Engineer: The target is HI_0487, an uncharacterized protein from Haemophilus influenzae. The site is a mostly helical surface with an adjoining loop, and the binder is a nanobody.

Target sequence: MRLFKQLERWKIRRQINQSIIDVIFRLRDRLAHYWQADVNTPQVDFMLLHIACSLGRIERGGCVSSLYSEMLEEMQSAVIFPQVLAIHQDLLKLMPFSIPEAEQTYFLANIHSLVLEQKQLKPLK

Starting binder: QLQLVESGGGLVQAGGSMRLSCAASRNISFSLVGWHRQAPGKQRELVAKIYIILTLLADSVKGRFTISRDNTKNTVYLQMNSLKVEDTAVYYCAAQNPGEDDTYWGQGTQVTVSS

This is the structural model for those sequences.
Amino acid sequence: MRLFKQLERWKIRRQINQSIIDVIFRLRDRLAHYWQADVNTPQVDFMLLHIACSLGRIERGGCVSSLYSEMLEEMQSAVIFPQVLAIHQDLLKLMPFSIPEAEQTYFLANIHSLVLEQKQLKPLK
Amino acid sequence: QLQLVESGGGLVQAGGSMRLSCAASRNISFSLVGWHRQAPGKQRELVAKIYIILTLLADSVKGRFTISRDNTKNTVYLQMNSLKVEDTAVYYCAAQNPGEDDTYWGQGTQVTVSS
Repeated sequence: MRLFKQLERWKIRRQINQSIIDVIFRLRDRLAHYWQADVNTPQVDFMLLHIACSLGRIERGGCVSSLYSEMLEEMQSAVIFPQVLAIHQDLLKLMPFSIPEAEQTYFLANIHSLVLEQKQLKPLK
Repeated sequence: QLQLVESGGGLVQAGGSMRLSCAASRNISFSLVGWHRQAPGKQRELVAKIYIILTLLADSVKGRFTISRDNTKNTVYLQMNSLKVEDTAVYYCAAQNPGEDDTYWGQGTQVTVSS
């Protein structure tokens, strides 16, 4: 699935706007160039589409329920959690508005999976 | 429409093992997928959930059951070990995409544990 085509489809359907699309590509660029992630994977596409969907929902005044607490505990106790949190906090700086804590739990889960799959995500020095 | 089909149920002796499968009609890689069960005369209860690689298990099955997935087959598994008579129930697969209201349910598979 191509990231750009799906984002344009959601824009045409008024589920997201161009401002959100611009944020998504800035996030992708940040992952690729600062965090040195391989952003040409289905996993990164799905992560970014999830964030786009979340931003559209938040802008409309909505919010999801948090990820199950047991899953949060598993993630927070993992050796990789400091890396996951660092990436998360960096990407939050690019967000166009405050992200509810409940929505952030899903962002953290996707970043957790990314760090596990793409070992050695480190910032460019 | 997402369709979920459970399989792998049946009759097993206490102490035995069984593996349930939940096959989805389309990609569920980023759905909350889980197993629930309902014993006769009781309310349906959560058994296990998986989201991406994160899992949870109900206290009553921890150490005995595991949940896993094979994204190439759009399938989620429940491995049940050290089965007890009280594990007897109809087991249902459920899937929900985060941010959507709809939960999709399978039709269930019977698990019967004999003493």

Analyst: Every structure and binding verdict here comes from computation, not experiment. Numbering is sequential along each chain, not by antibody convention. Replaced residues are always the binder's, and the residues they touch are the target's.

Engineer: The first trial puts methionine in place of Phe30 in CDR1 and tyrosine in place of Leu56 in CDR2. The originals touch Phe46 and Glu70, respectively. What's that likely to do to binding?

Analyst: Diminish it, by prediction. No reliable pose emerges, so the cause is unclear. The start remains the incumbent, our best design so far.

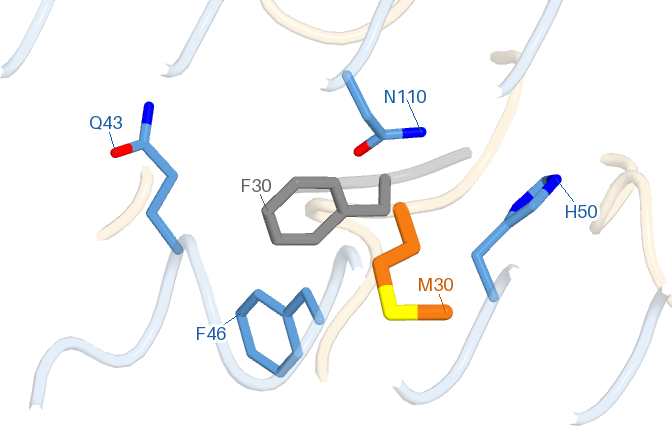
Methionine in place of Phe30 near target Phe46, with old side chains gray, new ones orange and target residues blue. Throughout, dashed lines are the polar contacts of just the one model drawn; a bond that most other predictions lack is treated as absent in the text.

Engineer: In CDR2, Ile52 touches Asn110, and Ile53 touches His112 and Leu116. With leucine in place of Ile52 and valine in place of Ile53, does the binder at least match the incumbent?

Analyst: Yes, it is predicted to surpass it by far, and both replacements carry forward. Leu52 reaches Ala109, Asn110 and Ser113, while Val53 keeps only Leu116. Leucine's different branching may fit this helix better, though neither replacement is isolated.

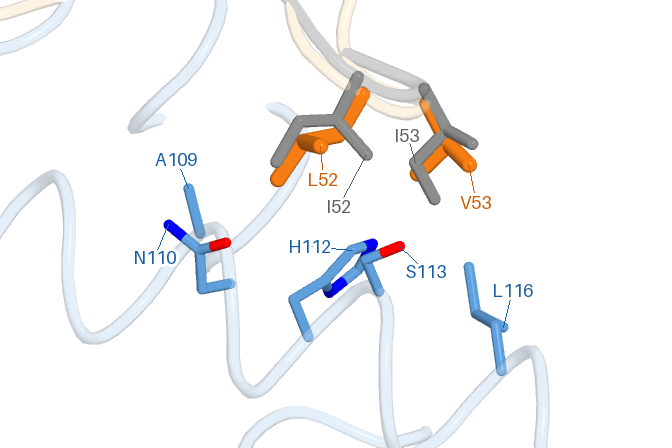
Leucine in place of Ile52 and valine in place of Ile53, near target Asn110, Ser113 and Leu116.

Engineer: Tyr51 lies against Leu67, Met71, Tyr106 and Ala109 and hydrogen-bonds to Asn110. Leu54 meets Met71, Glu74, Met75 and Ala109. Say what leucine in place of Tyr51 and alanine in place of Leu54 do to the interaction.

Analyst: They loosen the modelled interaction greatly, leaving no dependable pose. Shrinking both probably uncovers a hydrophobic patch.

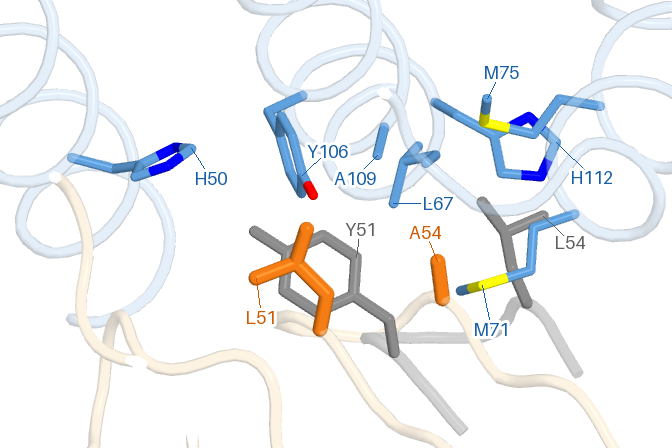
Leucine in place of Tyr51 and alanine in place of Leu54, near target Met71 and Ala109.

Engineer: Gly99 in CDR3 grazes Arg57 and Val64. What would you expect from aspartate in its place?

Analyst: Expect stronger binding; this becomes the incumbent. Asp99 forms a salt bridge with Arg57, hydrogen-bonds to His50 and rests against Cys53. Its carboxylate plausibly gives the first two a partner that glycine cannot.

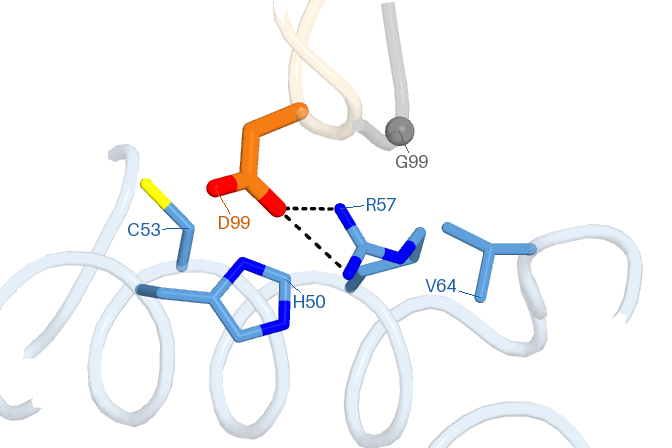
Aspartate in place of Gly99, near target His50, Cys53 and Arg57.

Engineer: Phe30 now touches Pro42, Gln43 and Phe46; Leu56 touches Tyr68, Glu70 and Met71; Leu57 has no steady partner. With methionine in place of Phe30, alanine in place of Leu56 and tyrosine in place of Leu57, is the binder stronger or weaker?

Analyst: Much weaker, as computed. Met30 meets Phe46 and Leu49, Ala56 loses Tyr68, and Tyr57 only brushes Glu70. Binder Leu32 also leaves Tyr68, so thinner packing there may contribute.

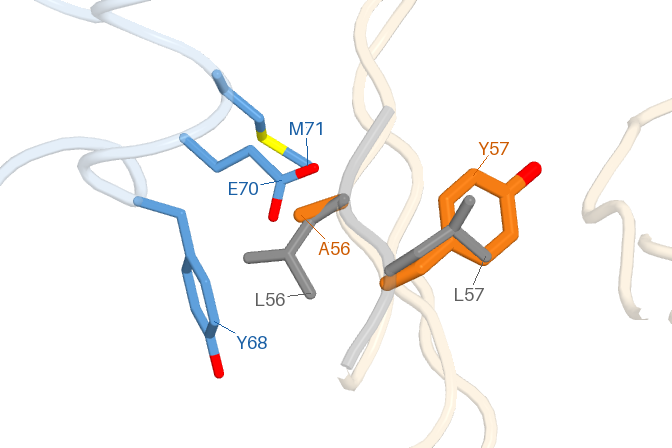
Alanine in place of Leu56 and tyrosine in place of Leu57, near target Tyr68 and Glu70.

Engineer: What are just alanine in place of Leu56 and tyrosine in place of Leu57 likely to do?

Analyst: Diminish predicted binding, though less severely. Tyr57 makes a backbone hydrogen bond to Glu70, but binder positions 32 and 56 again lose Tyr68, which may outweigh it.

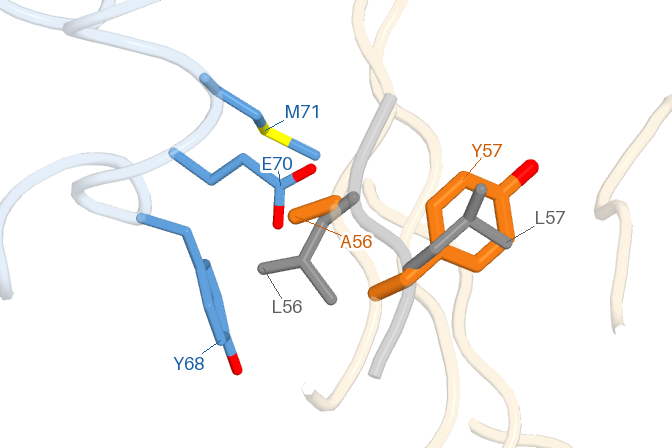
Alanine in place of Leu56 and tyrosine in place of Leu57, near target Glu70 and Met71.

Engineer: Take glutamine in place of Tyr51 and tryptophan in place of Pro98, two residues that share Tyr106 as a partner. Does that variant at least equal the incumbent?

Analyst: No, it is predicted to fall far short, with no trustworthy pose. Losing the ring or crowding CDR3 could be responsible.

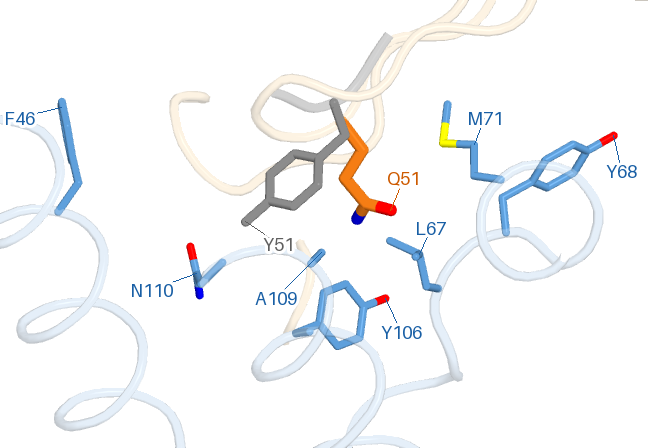
Glutamine in place of Tyr51, near target Tyr106 and Asn110.

Engineer: Say what methionine in place of Phe30, beside Pro42, Gln43 and Phe46, does alone.

Analyst: Nothing notable; the modelled interaction holds, and the incumbent stays. Met30 keeps only Phe46, suggesting an aromatic ring is optional here.

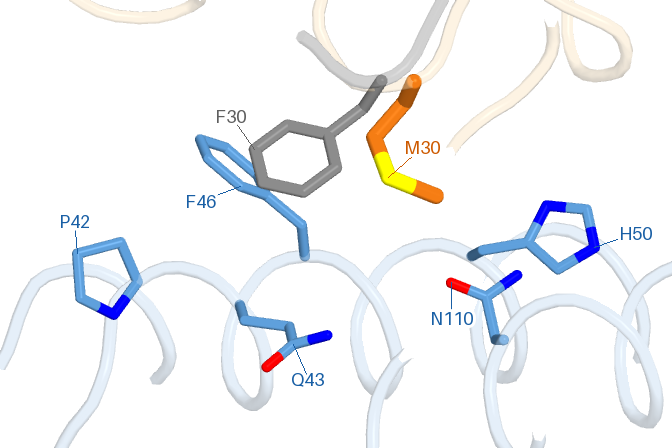
Methionine in place of Phe30, near target Pro42, Gln43 and Phe46.

Engineer: Ser29 in CDR1 has no consistent contact. What would you expect from tyrosine in its place?

Analyst: Expect roughly unchanged binding, so serine stays. Tyr29 hydrogen-bonds to Ser113, but binder Phe30 loses Pro42 and Gln43, perhaps offsetting that.

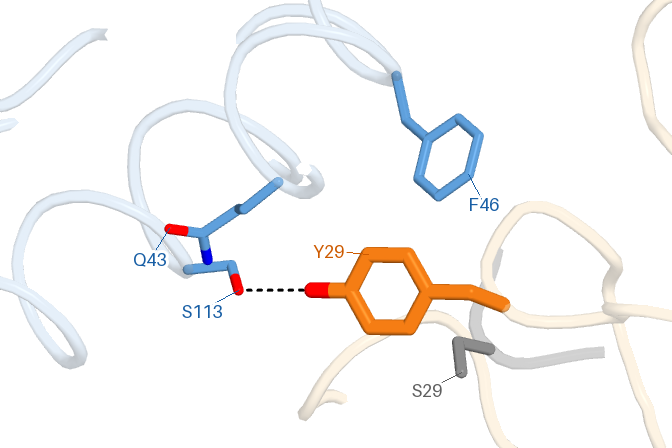
Tyrosine in place of Ser29, near target Phe46 and Ser113.

Engineer: This trial has methionine in place of Phe30, isoleucine in place of Leu32 and alanine in place of Leu56. Phe30 touches Phe46, and both leucines touch Tyr68. Stronger or weaker?

Analyst: Slightly stronger by prediction, and all three enter the incumbent. Met30 keeps Phe46, Ile32 keeps Tyr68, and Ala56 keeps only Glu70. These contacts don't explain the gain.

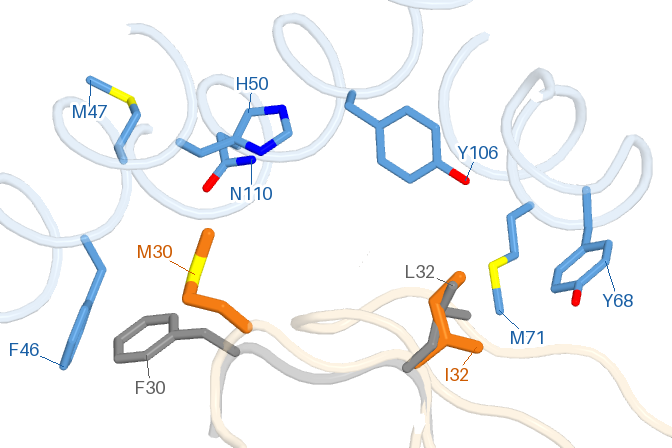
Methionine in place of Phe30 and isoleucine in place of Leu32, near target Phe46 and Tyr68.

Engineer: Tyr51 bonds to Asn110, Leu57 now grazes Glu70, and Asp99 pairs with Arg57. What are phenylalanine in place of Tyr51, tyrosine in place of Leu57 and glycine in place of Asp99 likely to do?

Analyst: Diminish computed binding. Phe51 keeps the ring's packing without the hydrogen bond, Tyr57 just skims Glu70, and Gly99 gives up the bonds to His50 and Arg57. The polar losses are plausible causes.

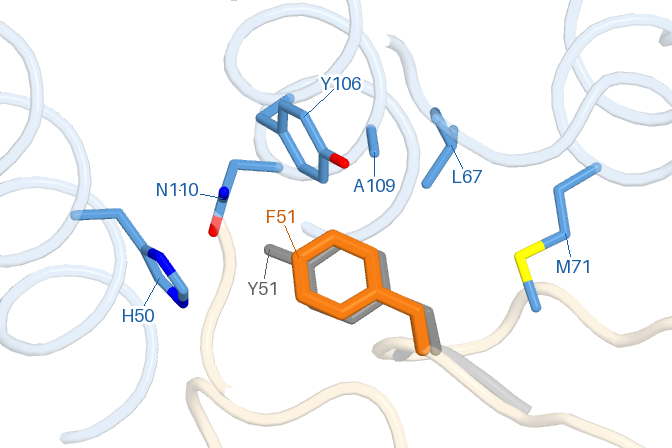
Phenylalanine in place of Tyr51, near target His50 and Asn110.

Engineer: Asn27 in CDR1 touches Phe46, while Lys49 in CDR2 lies against Tyr68 and hydrogen-bonds to it. Do valine in place of Asn27 and phenylalanine in place of Lys49 clear the incumbent's bar?

Analyst: No, the prediction falls far short and settles on no clear pose. Phenylalanine cannot supply lysine's hydrogen bond, but either replacement could be responsible.

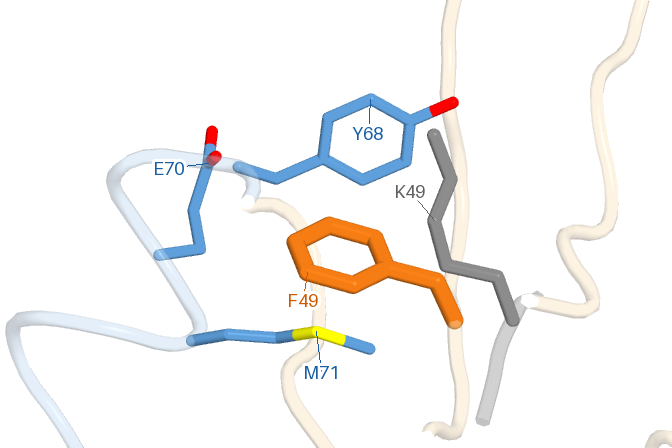
Phenylalanine in place of Lys49, near target Tyr68.

Engineer: Say what tyrosine in place of Ser31, which lacks a steady partner, does together with phenylalanine in place of Tyr51, the partner of Asn110.

Analyst: They loosen the predicted interaction. Tyr31 finds no lasting contact, and Phe51 again lacks the bond to Asn110, hinting that the hydroxyl matters.

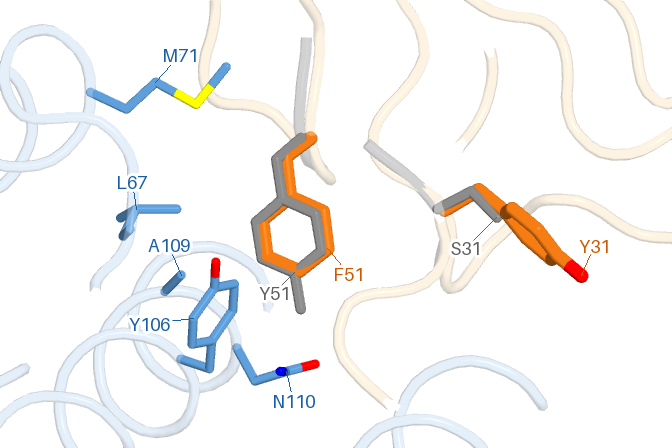
Tyrosine in place of Ser31 and phenylalanine in place of Tyr51, with target Tyr106 and Asn110.

Engineer: Ser29 now brushes Phe46. What would you expect from tyrosine in its place on this incumbent?

Analyst: Expect little change, so it isn't kept. Tyr29 settles against Phe46 while binder Lys49 loses Tyr68, possibly an even trade.

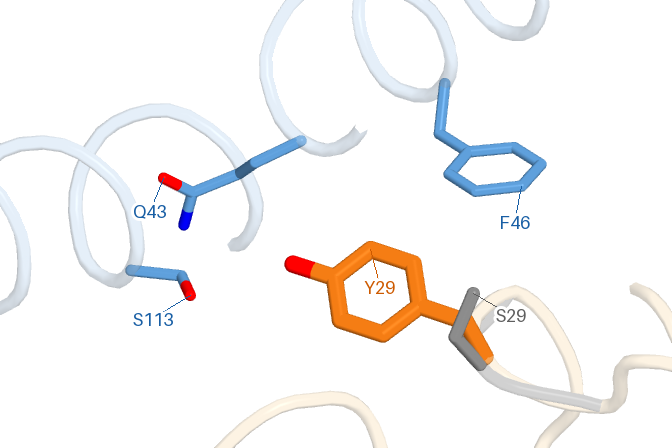
Tyrosine in place of Ser29, near target Gln43 and Phe46.

Engineer: Val53 touches Leu116. With methionine in its place, is the binder stronger or weaker?

Analyst: Neither; predicted binding is comparable, and valine stays. Met53 also reaches Ser113 and Glu117, but the extra reach apparently adds little.

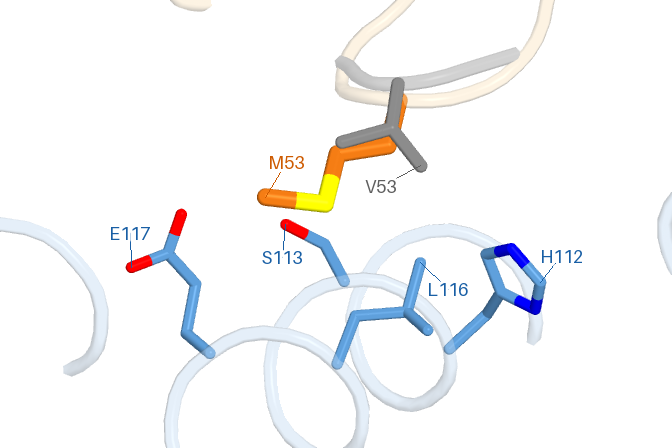
Methionine in place of Val53, near target Ser113, Leu116 and Glu117.

Engineer: Consider phenylalanine in place of Lys49, tyrosine in place of Val53 and tryptophan in place of Asp99. Their present partners include Tyr68, Leu116 and Arg57, respectively. What's the likely effect?

Analyst: Greatly diminished binding, as modelled. Tyr53 gains a hydrogen bond to Glu117, but Phe49 touches Tyr68 without one, and Trp99 meets Trp10 and Cys53, abandoning His50 and Arg57. Aromatic bulk seems a poor substitute for those polar links.

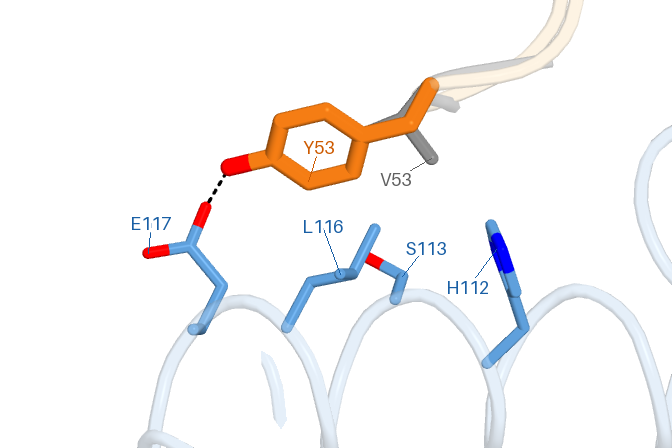
Tyrosine in place of Val53, near target Leu116 and Glu117.

Engineer: Thr55 has a backbone hydrogen bond to Glu74, and Pro98 rests on Tyr106. Do asparagine in place of Thr55 and aspartate in place of Pro98 at least match the incumbent?

Analyst: No, they are predicted to fall far short. Asn55 merely grazes Met71 and Glu74. Asp98 leaves Tyr106 for His50, Cys53 and Arg57, while binder Asp99 loses its bond to His50. The neighbouring aspartates may compete.

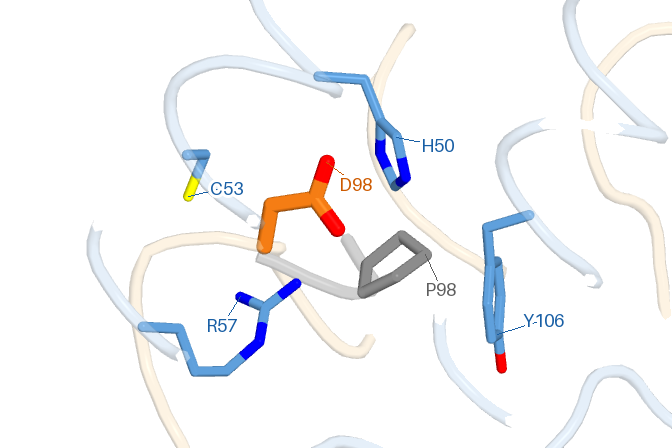
Aspartate in place of Pro98, near target His50, Arg57 and Tyr106.

Engineer: Say what phenylalanine in place of Tyr51, at Asn110, and tyrosine in place of Leu57, beside Glu70, do as a pair.

Analyst: They loosen the computed interaction greatly. Tyr57 makes a backbone hydrogen bond to Glu70, but Phe51 loses Asn110, and binder Lys49 and Leu54 lose Tyr68 and Met75, respectively. Those losses may matter, though they don't clearly explain why this pair fares less badly with Gly99.

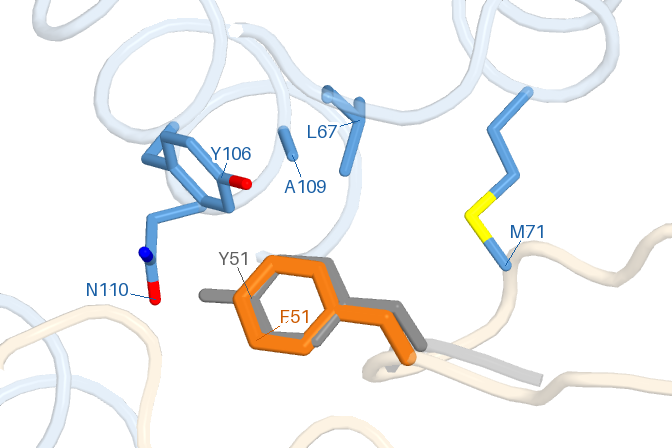
Phenylalanine in place of Tyr51, near target Met71 and Asn110.

Engineer: Which design ranks best overall?

Analyst: The incumbent carrying Met30, Ile32, Leu52, Val53, Ala56 and Asp99, predicted to bind far better than the start.

Its sequence: QLQLVESGGGLVQAGGSMRLSCAASRNISMSIVGWHRQAPGKQRELVAKIYLVLTALADSVKGRFTISRDNTKNTVYLQMNSLKVEDTAVYYCAAQNPDEDDTYWGQGTQVTVSS

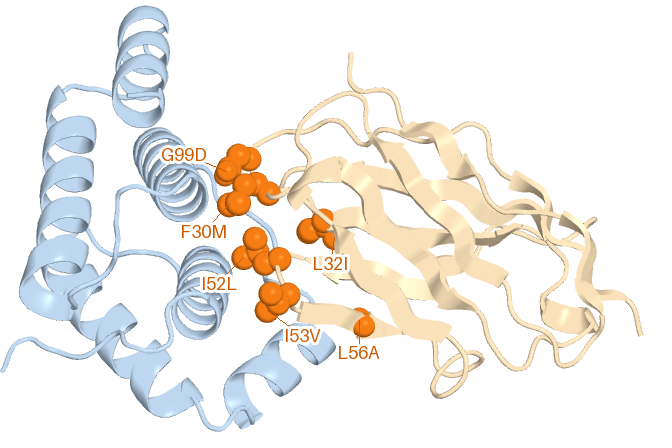
The final complex, target pale blue and binder pale orange, with side chains that differ from the start as orange spheres.

Engineer: So what does this target want from a binder?

Analyst: The predictions favor a hydrophobic CDR2 with polar anchors around it. Binder Tyr51 and Leu54 cover the patch around target Met71 and Ala109, with the tyrosine also bonding to Asn110. Leu52 and Val53 together suit the target helix running from Ala109 to Leu116. Aspartate at binder position 99, facing His50 and Arg57, is the one gain traced to a single replacement. Lys49 on Tyr68 and Pro98 on Tyr106 complete the favored arrangement.

Binder position 30 accepts phenylalanine or methionine against Phe46, while tyrosine at 29 or methionine at 53 brings no predicted benefit. The predictions discourage replacing Tyr51, even with phenylalanine, trading Lys49 or Asp99 for aromatics, replacing Pro98, or putting tyrosine at 57, although each of those warnings rests on combined replacements.